Changes to an antibody Fv against Arabidopsis SWAP1

The starting design is an antibody Fv that sits across a mostly helical face of SWAP1, the SUPPRESSOR-OF-WHITE-APRICOT/SURP RNA-binding domain containing protein 1 of Arabidopsis thaliana. All structures and effects on binding here are computed, and none has been checked by experiment.

Target sequence: LPADVAMELNGVLGNLNGTKESIKSAKIWFMQRSPFAPALAEALRDRVFAMDDSDRQMHIVYLANDILFDSLQRRTNLHEFDNEALAFRPILGSMLGRIYHFPQNKEENQSRLEKILQFWASKEVFDQDTISSLEKEMKSGP

Starting design: VH: QVQLQESGPGLVKPSQTLSLTCTVSGYSFTDYYIHWVRQAPGQGLEWMGSINPSGGSTSYNQKFKDRLTISKDTSKNQVVLTMTNMDPVDTATYYCARDLYFGEYYFDYWGHGTLVTVSS VL: DIVMTQTPLSLPVTPGEPASISCRASQSVSSYLAWYQQKPGQAPRLLIYDASDRATGIPPRFSGSGYGTDFTLTINNIESEDAAYYFCQQYDNWPYTFGEGTKVEIK

Co-folded model of the target and the binder:
Amino acid sequence: LPADVAMELNGVLGNLNGTKESIKSAKIWFMQRSPFAPALAEALRDRVFAMDDSDRQMHIVYLANDILFDSLQRRTNLHEFDNEALAFRPILGSMLGRIYHFPQNKEENQSRLEKILQFWASKEVFDQDTISSLEKEMKSGP
Amino acid sequence: QVQLQESGPGLVKPSQTLSLTCTVSGYSFTDYYIHWVRQAPGQGLEWMGSINPSGGSTSYNQKFKDRLTISKDTSKNQVVLTMTNMDPVDTATYYCARDLYFGEYYFDYWGHGTLVTVSS
Amino acid sequence: DIVMTQTPLSLPVTPGEPASISCRASQSVSSYLAWYQQKPGQAPRLLIYDASDRATGIPPRFSGSGYGTDFTLTINNIESEDAAYYFCQQYDNWPYTFGEGTKVEIK
């Protein structure tokens, strides 16, 4: 990940505050850097692990959700994952697992994460086998 | 069984502060953004602002930024609109509406609206 | 701000016949467009999202179409209970903006 992109990411995540406006702005920035998507996705997962605040952790999950929906609308074949879906798949299980087992707001966040997985399944962001695998990874924990 | 209900005064004098409450039921309060939208008589709908009830972050239409505060009371499942320095042009029906916290950007449920008249 | 222009503003209709309402955006909103119905004294009701997807419980006589700047809500086989106010909303860019609304009335 180039140093200038990494510095920009820190600024973007510093402005992420749980409003839809801030999440959409971060998503636009991310999508303009699509070639770096795998490294950026890993950086988002690493940031979730470094955070002590489950509200801020959930903001990153909502950013990931917004990115995945933007990329879904660009997908030309529903059976082939687009660039961003491929970038996020390897890191989502551990990212969600970190939050699923985090003590702050645990029951609320567990419910939200389960709803997010159901939402992704219903919109075919990922296929059912992938959703089942993510759920197992999430519940197993970090 | 999802319900949103606006309440507050129907009449406010010019220069006074309006306070409206949106009370929600039938779903988890912190899972949805709450938005305020108004409609002056004979005019279109106008988005005013929103709050994320998880954490309380707010967004405001720039038109109202200096006069508008949106706040919450989680224990009562309530969102409160406060708007200072009311003027007769602020006469409108005020609605609250909800928007899914993730992946949705449109309003699946609305309140019935409450008419606020600003007059001497 | 993105301006949403609805036509017509008033639409008299005959039961059993189709009706169409147009919504035009001042710049492209891609497919980020919703349609709502509101009857007097009632809450607004989501009909269509993402330009063409029906919300849960919405009868198939309601359909949406369009992309970019020009959108249409079509009501096939009008029923008397369809008399209401209809408005569009874009959600591509901040702030959210709405059309002026179309009053559909039974002749």

Heavy- and light-chain residues carry H: and L:, target residues have no prefix, and numbering is sequential along each chain.

CDR-H3 gathers around K20, with a salt bridge from H:D99, backbone hydrogen bonds from H:L100 and H:E104, and H:Y105 alongside. H:Y101 rests on Y62, while H:F102 lies against Y62, N65, K115, I116 and F119. H:Y33, H:N52 and H:S57 hydrogen-bond to the target's loop backbone at N17 and G18. H:D31 pairs with R112 and K115, and L:W94 covers K20 and E21. Each mutant is compared with the reference, the best design so far.

H:S57Y + H:E104Q + L:D53N leaves predicted affinity about the same. The tyrosine trades a hydrogen bond to the N17 backbone for packing against N17, G18 and the target's H59. H:Q104 keeps its backbone bond to K20 but leaves F119, and L:53 has no lasting contact as either residue.

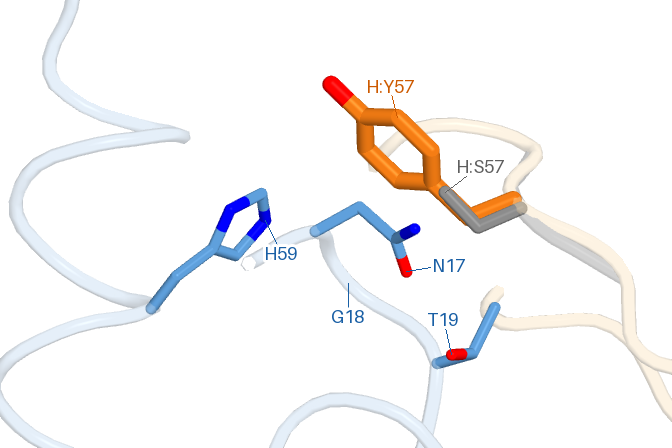
H:S57Y beside target N17, G18, T19 and H59, with the old side chain gray, the new one orange and target residues blue. Throughout, dashed lines are the polar contacts of just the one model drawn; the text goes by what most predictions agree on, which may be fewer bonds.

With L:D53N + L:W94L, the modelled interface deteriorates slightly. Leucine still meets E21 but no longer covers K20 as tryptophan does. The smaller side chain may be the cause, though it is not tested alone.

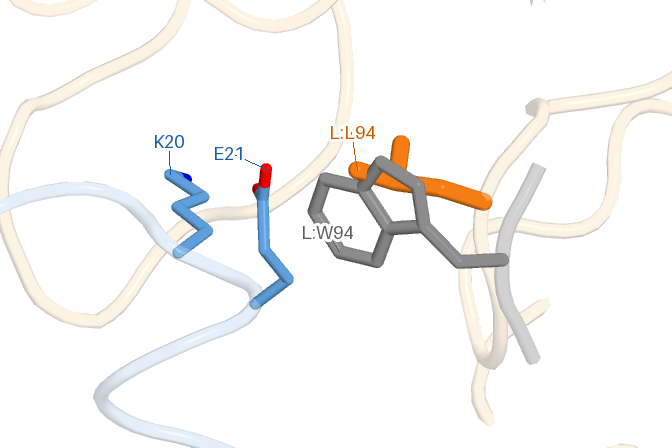
L:W94L with target K20 and E21.

H:Y33W + L:D53N is predicted to destabilize the complex. Tryptophan stays against T19 and K20 but loses the tyrosine's hydrogen bond to the G18 backbone. H:D31 also loses its salt bridge to R112 and H:D99 its packing against K20, while H:E104 gains a bridge to K123. The bulkier ring, lacking a hydroxyl, probably fits this loop less well.

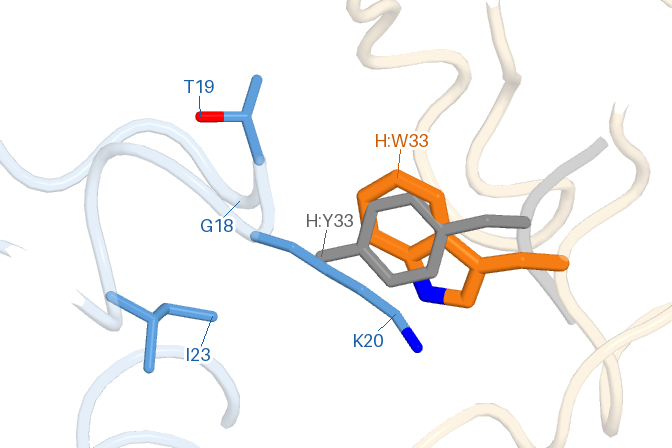
H:Y33W next to target G18, T19, K20 and I23.

L:D53N + L:N93D is predicted to be harmless but no real help, so the starting design remains the reference. L:93 only grazes K24 before and after, and the new carboxylate forms no salt bridge with it. Elsewhere, H:D99 loses its packing against K20.

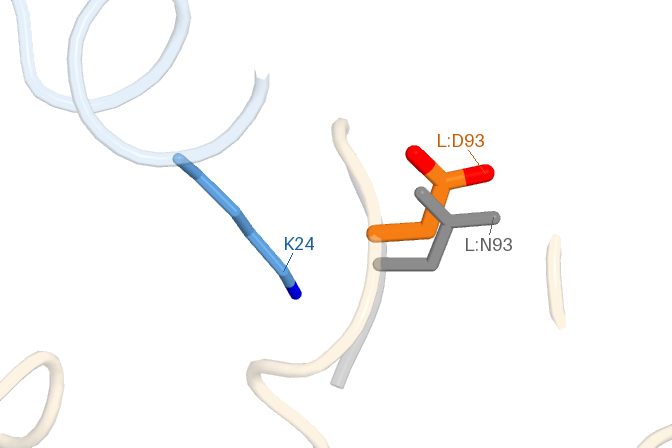
L:N93D and target K24.

With H:S57D, predicted affinity increases greatly, and this mutant becomes the reference. Where serine hydrogen-bonds to the N17 backbone, aspartate bonds to that of G18 and lies against both residues. A carboxylate is a good acceptor for backbone amides, so a closer fit to the loop is a plausible explanation. The gain comes even though H:D99 loses its packing against K20.

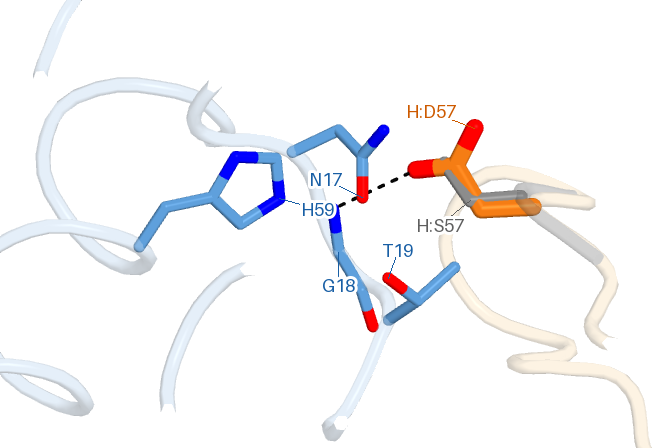
H:S57D with target N17, G18, T19 and H59.

H:D57S + H:L100R + L:D53N is inferior by the score. Serine returns to the N17 backbone, giving up the aspartate's packing and its bond to G18. H:R100 makes the same backbone bond to K20 as leucine and adds nothing new, which leaves the reversion as the likeliest cause.

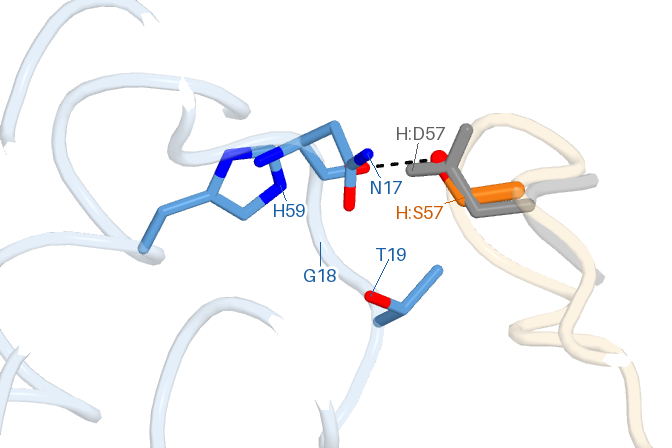
H:D57S beside target N17, G18, T19 and H59.

Predicted affinity decreases for H:D57S + L:D53N + L:W94F. Again H:57 lets go of G18. L:F94 keeps K20 and E21 but misses K24, which the tryptophan reaches in this reference. Meanwhile H:Y105 settles against D66 and the L:Y91 backbone bonds to K24. The phenylalanine's own effect cannot be separated from that of the reversion.

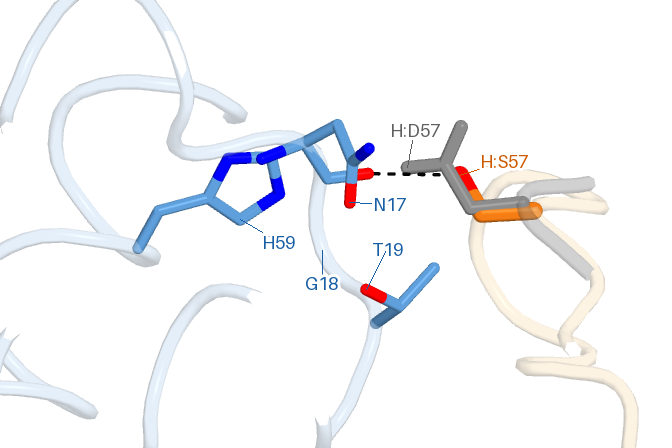
H:D57S shown with target N17, G18, T19 and H59.

H:N52D + H:D57Y + L:D53N is predicted to be slightly harmful. Both heavy-chain positions lose their hydrogen bonds to G18, although the tyrosine lies against N17, G18 and the target's H59, and H:F102 slips off K115. The penalty is small for a mutant lacking H:D57. Perhaps a carboxylate at H:52 partly compensates, but the contacts do not show how.

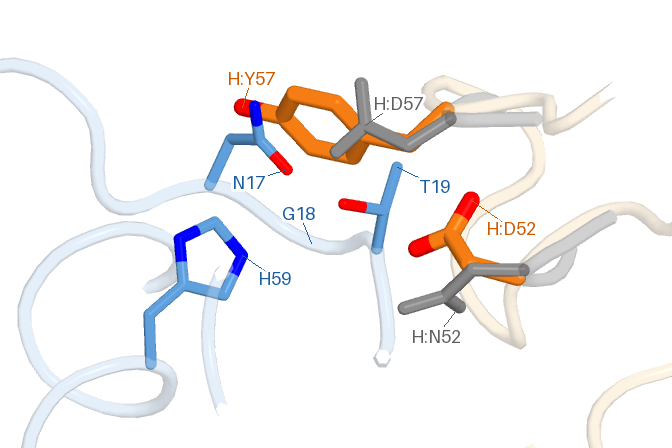
H:D57Y and H:N52D with target N17, G18, T19 and H59.

With H:Y101F the modelled interface improves, and the change joins H:S57D in the reference. Tyrosine rests only on Y62, whereas phenylalanine also reaches R112, K115 and I116. Without a hydroxyl to accommodate, the ring can presumably settle among the isoleucine and the aliphatic stems of the basic residues. This appears to outweigh the loss of H:F102's contact with K115 and L:S31's hydrogen bond to Q73.

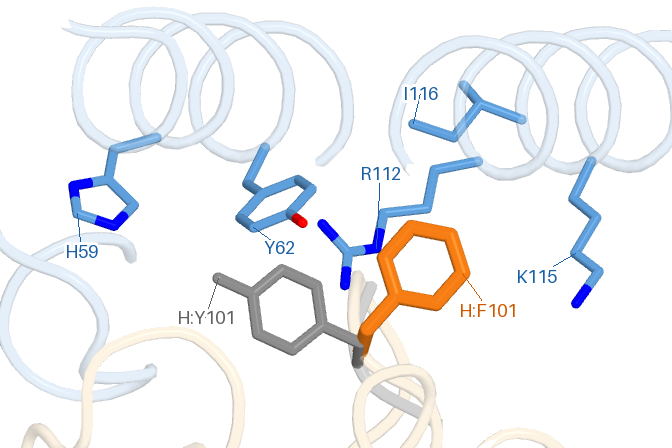
H:Y101F among target H59, Y62, R112, K115 and I116.

H:D57Y + H:F101Y + L:D53N is predicted to destabilize the complex severely. H:Y57 spreads over N17, G18, T19 and the target's H59 without the bond to G18, and H:Y101 falls back to Y62 alone. A new contact between H:E104 and F69 does not make up the difference. Both heavy-chain changes probably contribute.

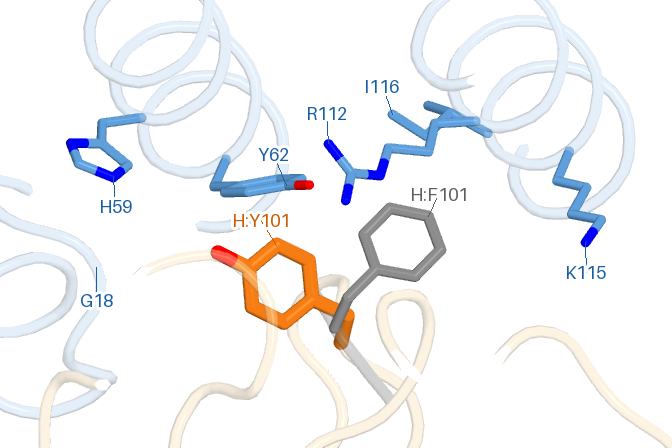
H:F101Y with target Y62, R112, K115 and I116.

For H:F101Y + H:E104Q + L:D53N, predicted affinity decreases slightly. This time the tyrosine retains Y62, R112 and I116 and hydrogen-bonds to the R112 backbone, losing only K115, while H:Q104 keeps the bond to K20. That fuller seating, along with the retained H:D57, may explain the milder penalty.

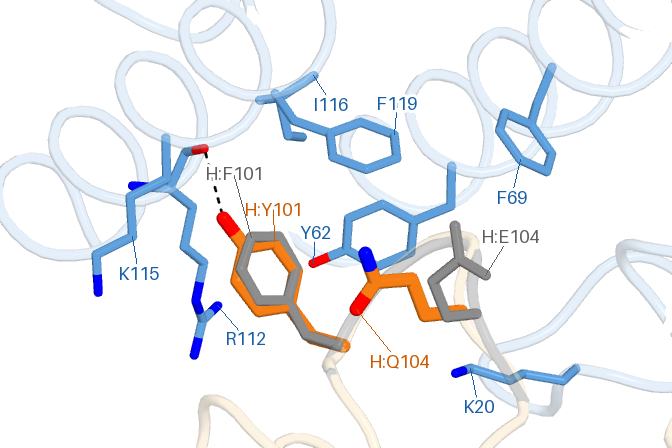
H:F101Y and H:E104Q with target K20, Y62, F69, R112, K115, I116 and F119.

The modelled interface deteriorates sharply with H:D57S + H:F101H + L:D53N. Histidine touches and hydrogen-bonds to Y62 but abandons R112, K115 and I116, and serine again gives up G18. H:F102 regains K115 and L:W94 bonds to E21, without rescuing the mutant. A small polar ring seems ill suited to H:101, though the reversion probably accounts for part of the loss.

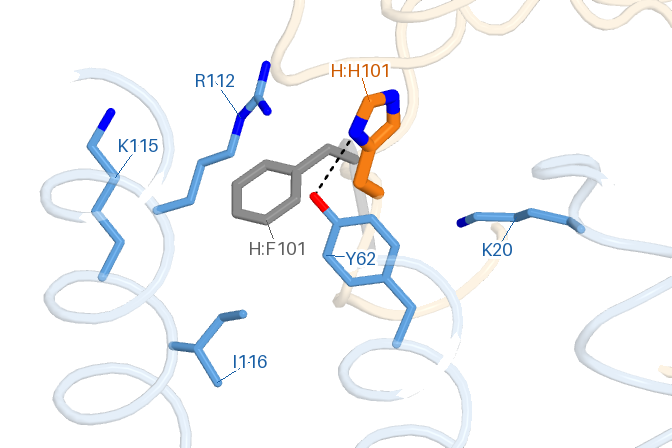
H:F101H beside target K20, Y62, R112, K115 and I116.

H:S54R + H:E104Q is about level with the reference by the score and is not kept. Serine merely brushes D55 and R112, while arginine forms salt bridges with D55 and E108 and hydrogen bonds with the target's S54 and N109. However, it also brings positive charge near R112, H:T30 switches its hydrogen bond from R112 to E108, and H:D31 ends up near the like-charged E108. These repulsions and the cost of desolvation may cancel the new pairings. H:Q104 still bonds to K20.

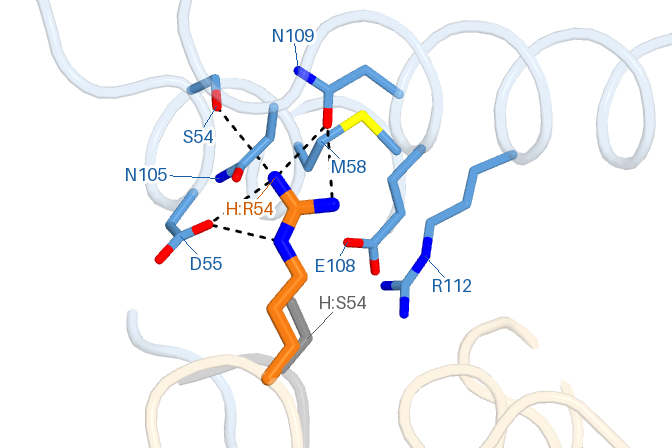
H:S54R with target S54, D55, E108, N109 and R112.

L:Y91T is predicted to be neutral, and the reference stands. Both residues only skim K24, so removing the ring seems to cost little. Elsewhere H:T30 bonds to E108, H:D31 approaches that same acid, and H:Y33 closes against G18.

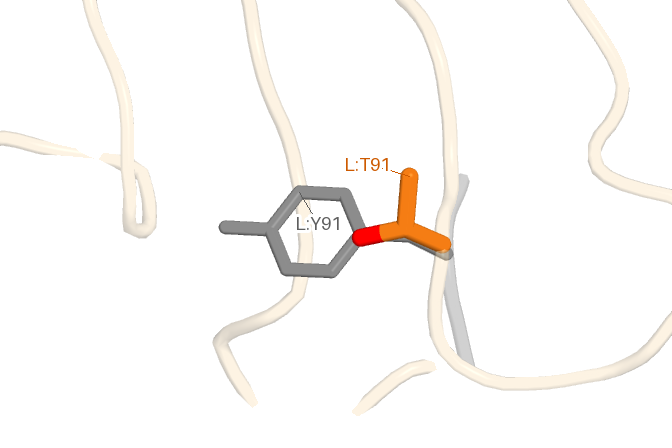
L:Y91T, with no target residue near enough to be drawn.

H:E104Q + L:W94F is predicted to be slightly helpful and becomes the reference. H:Q104 preserves the backbone bond to K20, and L:F94 meets K20, E21 and K24 as tryptophan does. The differences lie elsewhere: H:Y105 gains contact with K24, L:Y32 hydrogen-bonds to D70, and H:T30 loses a hydrogen bond to R112. Contacts at the changed positions do not explain the gain, and neither change can be credited alone.

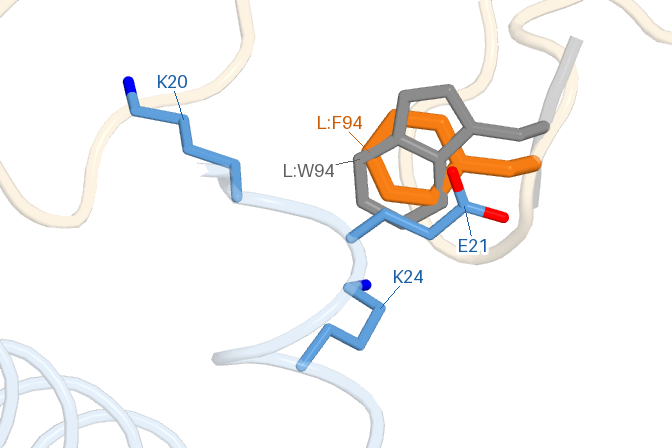
L:W94F with target K20, E21 and K24.

The best design overall is therefore H:S57D + H:Y101F + H:E104Q + L:W94F. Its interface is modelled with confidence, and its predicted affinity is far above that of the start.

Final design: VH: QVQLQESGPGLVKPSQTLSLTCTVSGYSFTDYYIHWVRQAPGQGLEWMGSINPSGGDTSYNQKFKDRLTISKDTSKNQVVLTMTNMDPVDTATYYCARDLFFGQYYFDYWGHGTLVTVSS VL: DIVMTQTPLSLPVTPGEPASISCRASQSVSSYLAWYQQKPGQAPRLLIYDASDRATGIPPRFSGSGYGTDFTLTINNIESEDAAYYFCQQYDNFPYTFGEGTKVEIK

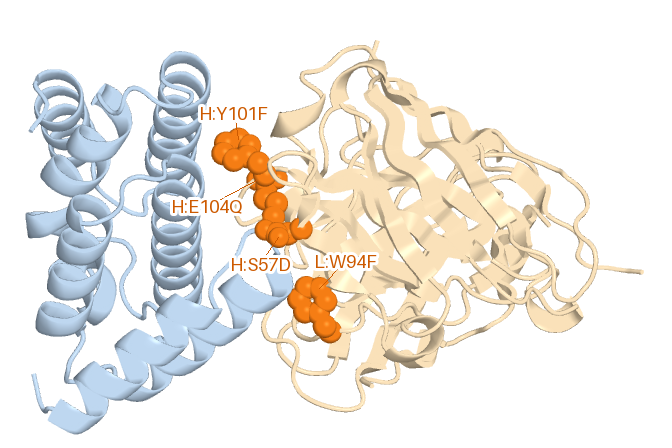
The whole final complex, with the target pale blue, the binder pale orange and the side chains that differ from the start as orange spheres.

On this face of SWAP1, the predictions most clearly favor a short acidic side chain at H:57, where aspartate bonds to the G18 backbone, and a nonpolar aromatic ring at H:101, where phenylalanine lies among Y62, R112, K115 and I116. Around these, the modelled interface is carried by H:F102 on the same helical patch, H:Y33 and H:N52 on the G18 backbone, H:D99 and H:Y105 at K20, and the acidic H:D31 facing R112 and K115. An aromatic residue appears preferable at L:94, while H:104, which holds K20 through its backbone, accepts glutamate or glutamine.

The predictions argue against serine or tyrosine in place of H:D57 and against polar rings at H:101. Less certainly, because the changes come in combination, they also disfavor tryptophan at H:33 and leucine at L:94. Extra charge at H:54, where the target mixes acids and bases, or at the peripheral L:93 brings no predicted benefit in the combinations tried.